Q: How does a small protein grip a surface where lysines, arginines and glutamates are mixed in with exposed nonpolar side chains?

A: It has to cover the nonpolar groups without stranding charges away from water. Here the target is a flavin reductase like domain-containing protein, and the binder is a 68-residue minibinder. All structures and binding effects described are computed predictions, not experimental measurements.

Q: The target sequence is: MGFHEIKIQDFNLNPFTSTGKDWSLVTAGDENGINTMTVTWGMMGYLWRGPVISVYIRPTRYTKKFVDEQNCFSLSFFNGYKKELHVLGLKSGRDVDKIAEVGFNPIFLDGVPAFEEAKLVIVAEKLYIDDIKPENFIDKSIPEKLYTKEDPHIVYTGRVKKIYVKD

The starting binder is: SVEEDRDYLNFLRQNLAVMERKENGLPTEGMTLKDLDGHVLDGEKMQMLMEFYEAVKEQIKDLEAKLQ

Predicted complex (target, then binder):
Amino acid sequence: MGFHEIKIQDFNLNPFTSTGKDWSLVTAGDENGINTMTVTWGMMGYLWRGPVISVYIRPTRYTKKFVDEQNCFSLSFFNGYKKELHVLGLKSGRDVDKIAEVGFNPIFLDGVPAFEEAKLVIVAEKLYIDDIKPENFIDKSIPEKLYTKEDPHIVYTGRVKKIYVKD
Amino acid sequence: SVEEDRDYLNFLRQNLAVMERKENGLPTEGMTLKDLDGHVLDGEKMQMLMEFYEAVKEQIKDLEAKLQ
Repeated sequence: MGFHEIKIQDFNLNPFTSTGKDWSLVTAGDENGINTMTVTWGMMGYLWRGPVISVYIRPTRYTKKFVDEQNCFSLSFFNGYKKELHVLGLKSGRDVDKIAEVGFNPIFLDGVPAFEEAKLVIVAEKLYIDDIKPENFIDKSIPEKLYTKEDPHIVYTGRVKKIYVKD
Repeated sequence: SVEEDRDYLNFLRQNLAVMERKENGLPTEGMTLKDLDGHVLDGEKMQMLMEFYEAVKEQIKDLEAKLQ
């Protein structure tokens, strides 16, 4: 297993590189089934009197079903594994067992699914769900590029419950 | 390995050419995005890959610096 909990204030990934540049996995489920997808976009901060993360999931992604059904989700960060993360972002768990295809090993941390291969795992409990509204963008070029042919992302904001780091 | 990194860099470069045309509103006819196994990615999967456009560019820069 080889994970240990750290204090939330000891979290030390730079949010401006750990999201956007680095790839991560959003994962949800229980003993009856899990699913995951690669994300690069995300938010980390302090809101509603505590630490939060937000993940952004298009309504068409199979993982959305799993995040909707569960109280909690995880966000996992990696050293390497870019090919595996590429597959997990492009394939749907609806069509194939993509976790098995890349050879990742599921584990549960605080009852929430994650992977042995991660370097750091944030476990979050959902607090807030919202739709991105294209009409609310001040810079209209953003929704013009991202949201004219595809539905806007659903925003899931969760309270950070625990942070685990690989031993 | 250096060989694996070079192959992955080439893979990213080929896909980036298509992604850049899409980003700039240019036709992509005759050019296709492919997965690591060489399968053509359809329009929905192309759109999903476009969310990684900035991350792909950064990955290429990192690999170019590593490989010289």

Each variant is made from the template, meaning the best design so far, and compared with it. What happens with E23D and D35S?

A: The variant ranks about the same, so the template stays. In the binder's first helix, the shorter Asp23 keeps the salt bridge that Glu23 makes with target Lys145 and adds a backbone hydrogen bond to it. In the first strand, Asp35 only grazes target Lys91, and Ser35 has no lasting contact.

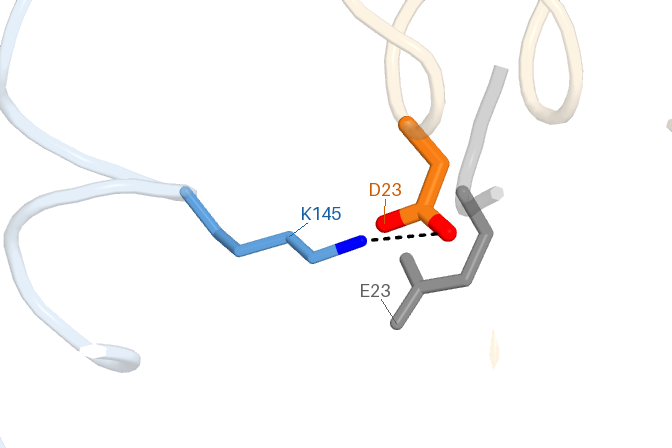
E23D beside target Lys145, with the old side chain gray, the new one orange and the target blue. Here and below, any dashes link polar atoms that lie close in one sampled model; the text follows the consensus of the predictions, so the two can differ.

Q: What about N15I with L49D?

A: That is a large predicted gain, and the variant becomes the template. In the first helix, Asn15 has no stable partner, whereas Ile15 rests against target His86 and Leu90. Loop residue 49 trades its contact with target Leu90 for a salt bridge to Arg61, despite lying near the like-charged Glu150. Both changes make chemical sense, but they arrive together and the pose shifts, so neither takes sole credit.

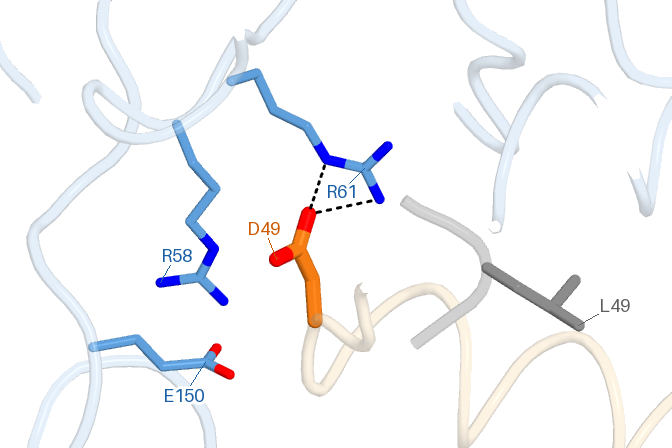
L49D near target Arg58, Arg61 and Glu150, with the old binder laid onto the new pose.

Q: How does H39L fare?

A: It ranks better and is carried forward. His39, in the binder's second strand, only brushes the target, while Leu39 settles against target Val87 and Glu101. Binder Met19 also reaches target Leu90, and binder Asp35 pairs with Lys83. Leucine plausibly suits the nonpolar valine better than histidine does.

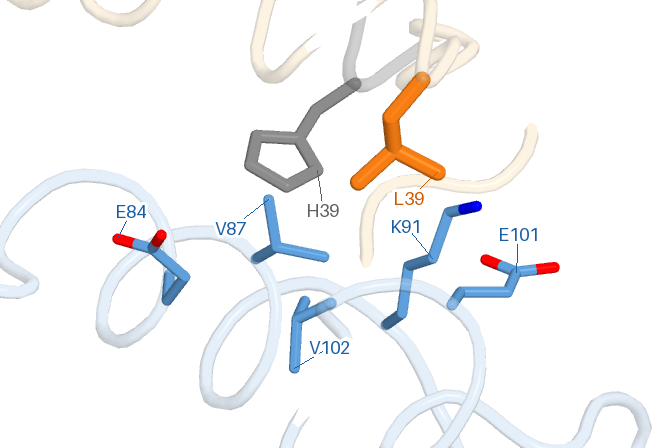
H39L among target Glu84, Val87, Lys91, Glu101 and Val102.

Q: And V2L with Q59E?

A: The pair is predicted to be harmless, with no gain, and is not kept. Binder position 2 stays off the target. In the second helix, Glu59 retains the contacts with target Trp23 and His86, exchanging a hydrogen bond to the Lys21 backbone for a salt bridge to Lys82, perhaps an even trade.

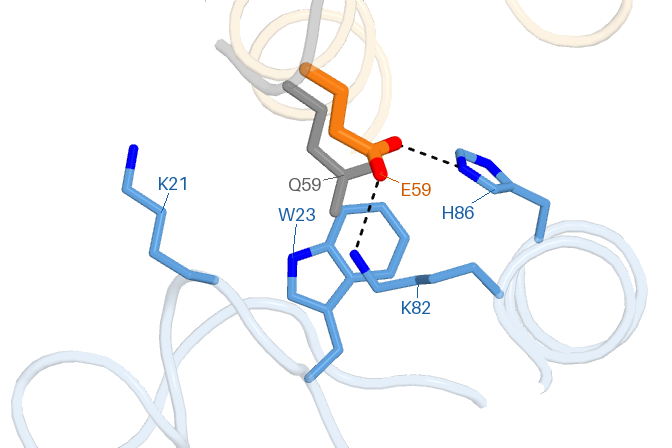
Q59E with target Lys21, Trp23, Lys82 and His86.

Q: What does F11Q do?

A: The variant is expected to be a weaker binder, so Phe11 stays. Its ring extends from the first helix over target Lys83 and His86, while glutamine reaches only Lys83. The salt bridge from binder Asp7 to Lys83 also goes. A broad nonpolar face seems to cover this target helix better.

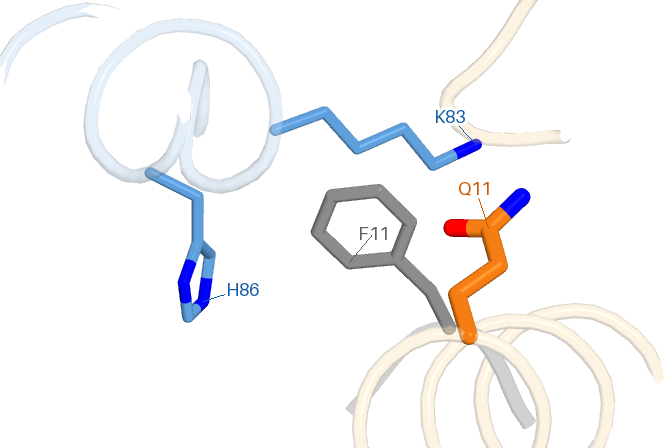
F11Q beside target Lys83 and His86.

Q: What comes of L12Y with F52D?

A: A large predicted loss, and both are dropped. Binder residue 12 touches target His86 either way. In the second helix, Phe52 lies against target Thr38, Thr40 and Gly89, and Asp52 gives these up for Leu90. Replacing a well-seated ring with a charge is the likelier cause, though the pair does not isolate it.

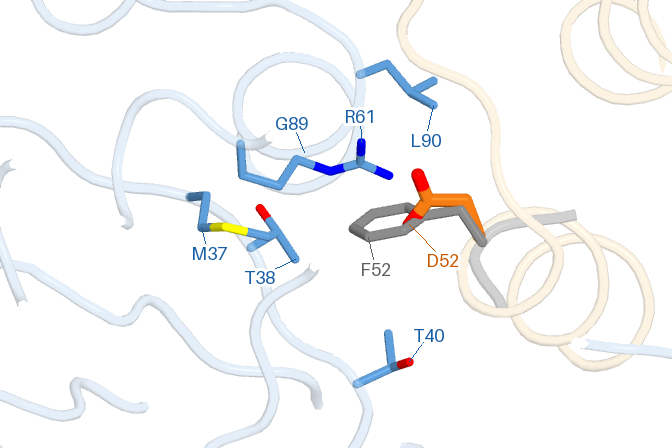
F52D among target Met37, Thr38, Thr40, Arg61, Gly89 and Leu90.

Q: How about Q47M?

A: It ranks level with the template, which keeps Gln47. Both versions of this loop residue touch target Arg61, Leu90 and Ser92 and bond backbone to backbone with Leu90. Methionine loses the hydrogen bond to the target's Lys91 backbone but leans against that residue, which may compensate.

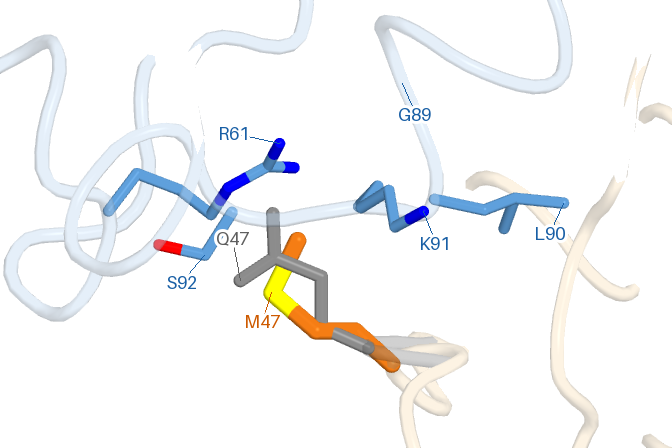
Q47M with target Arg61, Gly89, Leu90, Lys91 and Ser92.

Q: What is the effect of E58Q?

A: It is predicted to be helpful and joins the template. Glu58, in the second helix, forms a salt bridge with target Lys21, whereas Gln58 has no persistent contact. Elsewhere, binder Asp49 comes against target Arg58. The contacts do not readily explain why giving up the bridge helps.

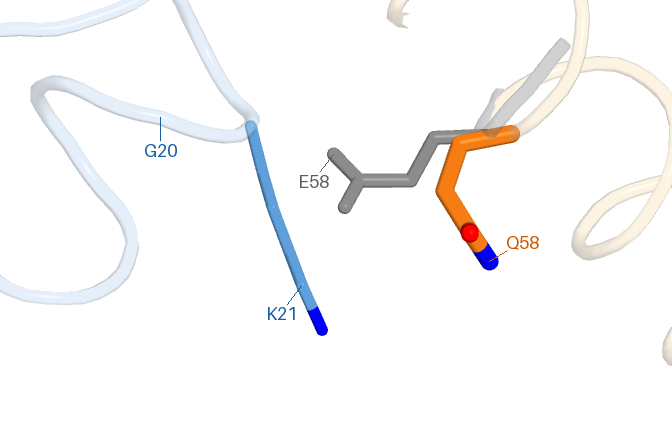
E58Q near target Gly20 and Lys21.

Q: And M50E?

A: It ranks worse and is set aside. Early in the second helix, either residue touches target Lys145 and Leu146 and makes a backbone hydrogen bond to Glu150. With the partners unchanged, one inference is that a carboxylate is less comfortable than methionine beside a leucine and another acid.

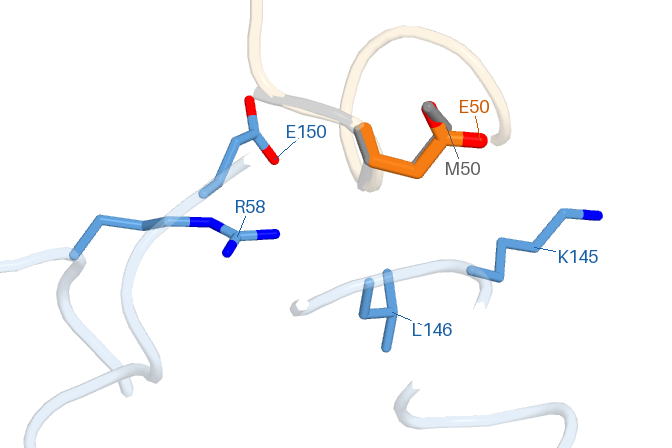
M50E with target Arg58, Lys145, Leu146 and Glu150.

Q: What about D35S with A65K?

A: The prediction is essentially unchanged, and neither is adopted. Binder Ser35 still touches target Lys83 but cannot form the salt bridge, which binder Asp37 picks up, possibly offsetting the loss. Position 65, in the second helix, stays clear of the target.

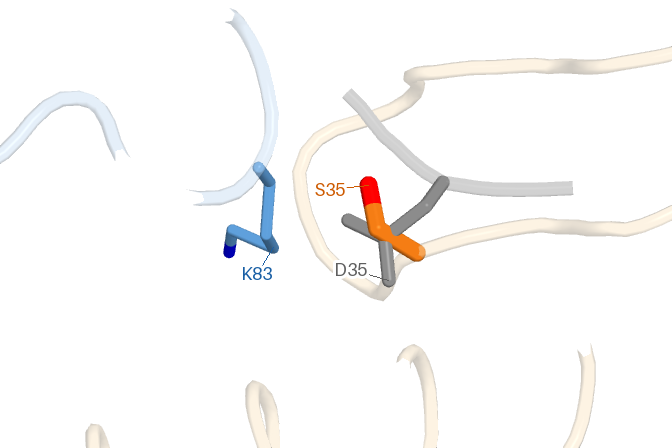
D35S beside target Lys83.

Q: How does E51Y turn out?

A: It ranks far worse, so Glu51 remains. This second-helix glutamate lies against target Trp41, forms a salt bridge with Arg58 and hydrogen bonds to His153. Tyrosine replaces all that with a contact to Thr40. The site appears to need a carboxylate that a bulky neutral ring cannot imitate.

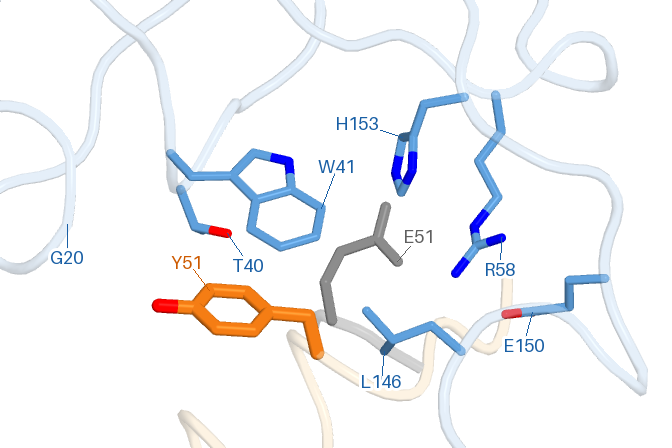
E51Y among target residues including Thr40, Trp41, Arg58 and His153.

Q: And F52Y with K61E?

A: That is a predicted loss, and the template stands. Binder residue 61 is off the interface in both forms. Tyr52 keeps target Thr40 but leaves Thr38 and Gly89 for Trp23, Leu90 and His86, hydrogen bonding to the histidine. The hydroxyl may draw the ring out of its seat, although the charge reversal at 61 could contribute.

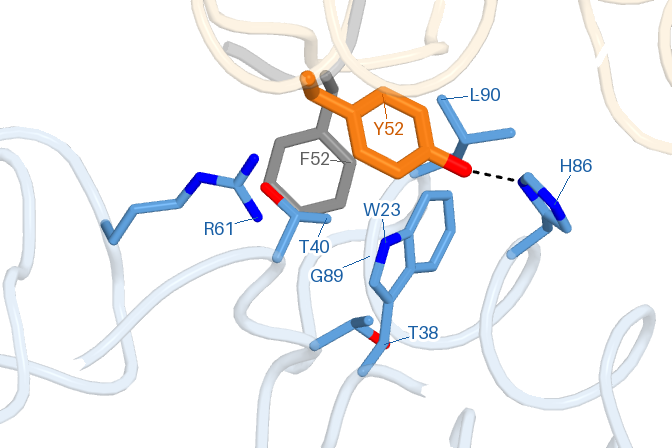
F52Y among target residues including Trp23, Thr38, Thr40, His86 and Gly89.

Q: What does L41I do?

A: It is predicted to be harmful and is not kept. Second-strand Leu41 touches target Leu90, and isoleucine adds Val87 and Lys91. However, binder Met19 loses target Leu90, and binder Leu36 loses Lys83 and Glu84. Branching next to the backbone may disturb the surrounding fit.

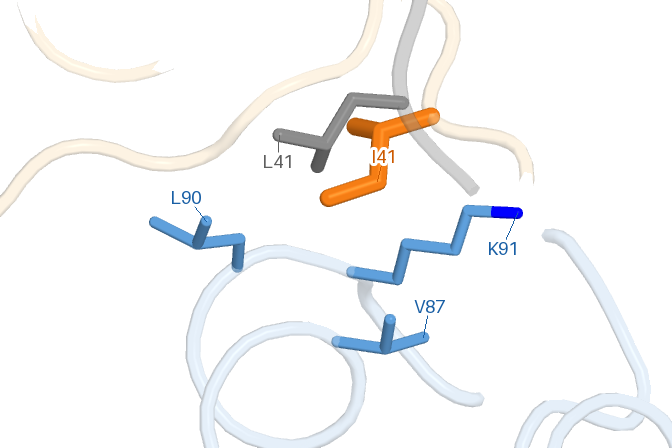
L41I with target Val87, Leu90 and Lys91.

Q: What if M50E and F52Y are combined?

A: The variant is expected to be a much weaker binder and is discarded. Binder Glu50 keeps methionine's partners, while Tyr52 again moves toward target Trp23, His86 and Leu90, now losing Thr40 along with Thr38 and Gly89. The loss exceeds that of M50E alone, suggesting that tyrosine adds its own cost.

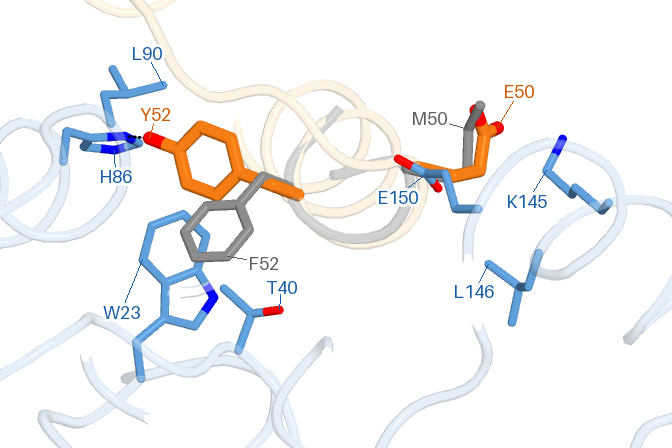
F52Y and M50E with target Trp23, Thr40, His86, Leu90, Lys145, Leu146 and Glu150.

Q: How about I15S?

A: It ranks worse, so Ile15 stays. Serine hydrogen bonds to target His86 but no longer reaches Leu90, and binder Tyr8 and Leu12 lose their hold on His86. This lone mutation supports the idea that nonpolar bulk at position 15 helps seat the first helix.

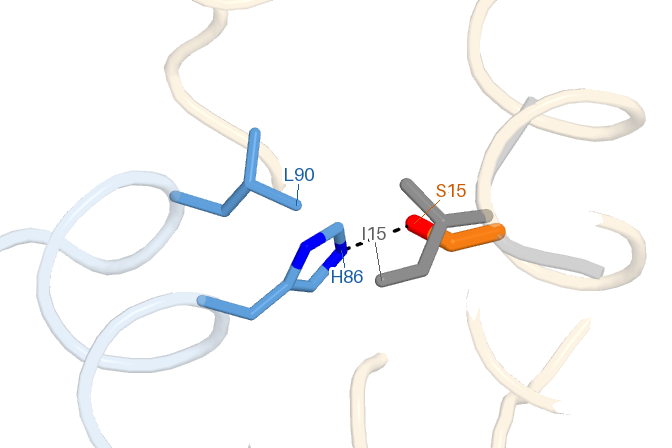
I15S beside target His86 and Leu90.

Q: And V40E?

A: It is predicted to be neutral, and Val40 is retained. Glutamate gives up this second-strand residue's contact with target Val87 but preserves its backbone hydrogen bond to Lys91. The backbone may matter more than the side chain here.

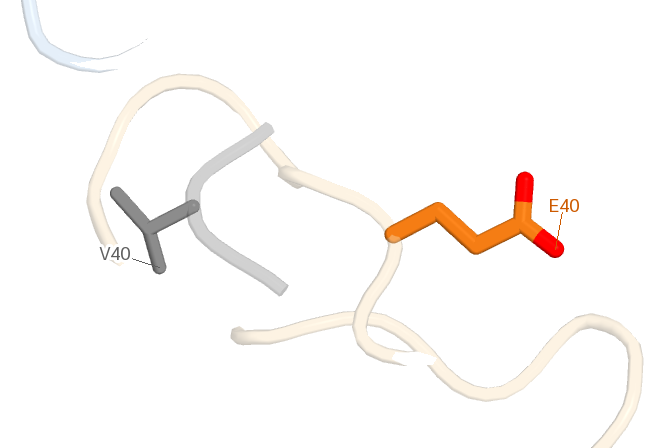
V40E with the old binder laid onto the new pose and no target residue close enough to draw.

Q: How does M50E fare together with Q58E?

A: The pair is predicted to be harmful, so the template keeps Met50 and Gln58. Binder Glu50 again holds methionine's contacts with target Lys145, Leu146 and Glu150. Binder Glu58 restores the salt bridge to target Lys21, while its neighbor Gln59 exchanges a hydrogen bond to target His86 for one to the Lys21 backbone. The result fits the single mutations, in which glutamate is the less favored residue at each position.

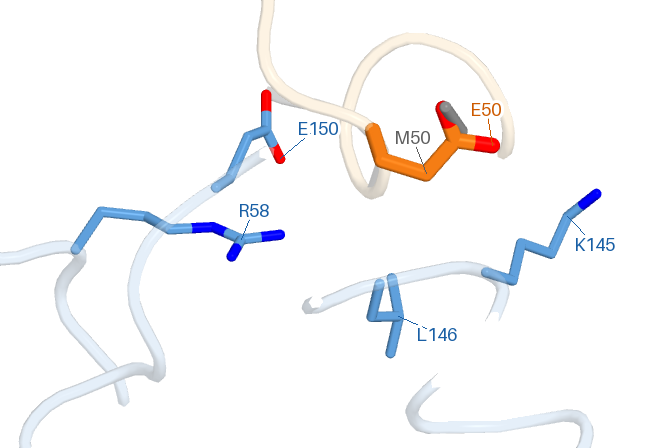
M50E near target Arg58, Lys145, Leu146 and Glu150.

Q: What happens with Q47L and D49E?

A: A large predicted loss, and neither is kept. In the template's loop, Gln47 hydrogen bonds to the backbone of target Leu90 and Lys91, while Asp49 touches Arg58 and pairs with Arg61. The variant cannot be placed reliably on the target, so its contacts are unknown and neither mutation can be singled out.

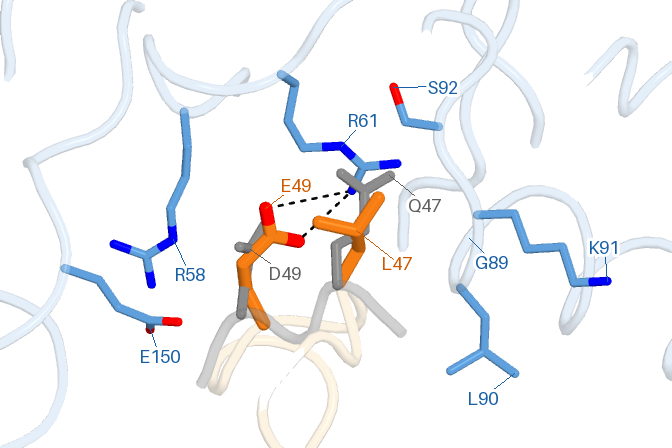
Q47L and D49E with target residues including Arg58, Arg61, Leu90 and Lys91.

Q: What about Q47W?

A: It ranks worse, leaving the template unchanged. Tryptophan keeps the backbone bond with target Leu90 and reaches Thr60, but loses Lys91 and Ser92. Binder Leu41 also parts from target Leu90, and binder Asp49 from Arg58. Since flexible methionine is tolerated here, the rigid bulk of the ring is a plausible cause.

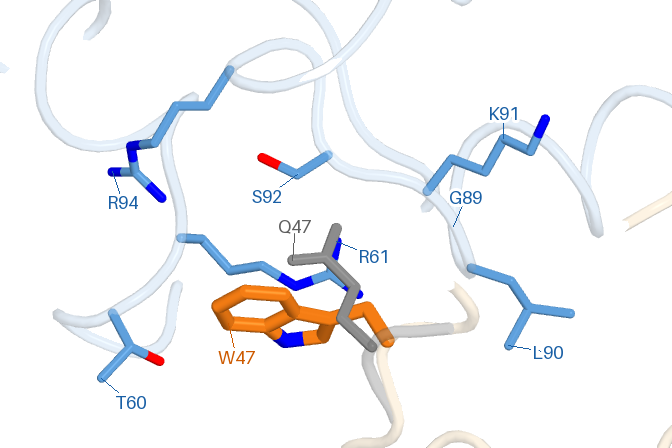
Q47W among target residues including Thr60, Arg61, Leu90, Lys91 and Ser92.

Q: Which design is best overall?

A: The one carrying N15I, H39L, L49D and E58Q. It ranks far better than the start, and its interface is predicted with confidence. Its sequence is: SVEEDRDYLNFLRQILAVMERKENGLPTEGMTLKDLDGLVLDGEKMQMDMEFYEAVKQQIKDLEAKLQ

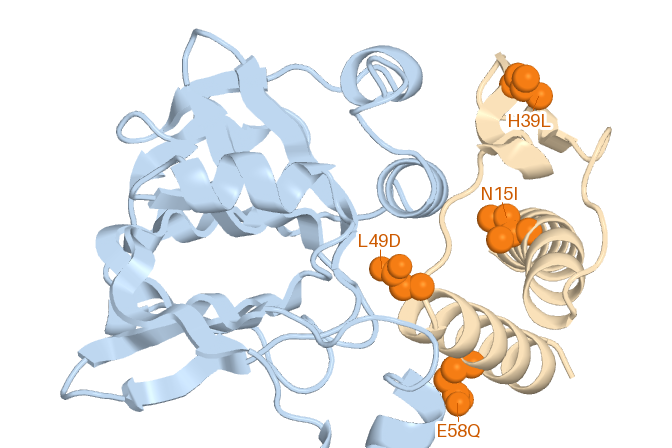
The final complex, with the target pale blue, the binder pale orange and the mutated side chains as orange spheres.

Q: What does this target want from a binder?

A: The predictions favor nonpolar cover for the target helix bearing Lys83, His86, Val87 and Leu90, supplied by binder Phe11, Ile15 and Leu41. They prefer leucine to histidine at binder position 39, in a strand whose backbone bonds to target Lys91. In the following loop they favor a slender glutamine or methionine at 47, and Asp49 facing target Arg61. In the second helix they favor nonpolar Met50, the Glu51 carboxylate against target Arg58 and His153, and the plain Phe52 ring against target Thr38, Thr40 and Gly89. Neutral Gln58 is preferred to glutamate.

They disfavor polar replacements at binder positions 11, 15 and 52, an acid at 50, isoleucine at 41, and large rings at 47 or 51. An added hydrogen bond or salt bridge does not ensure a predicted gain, so each should be weighed against the packing it displaces.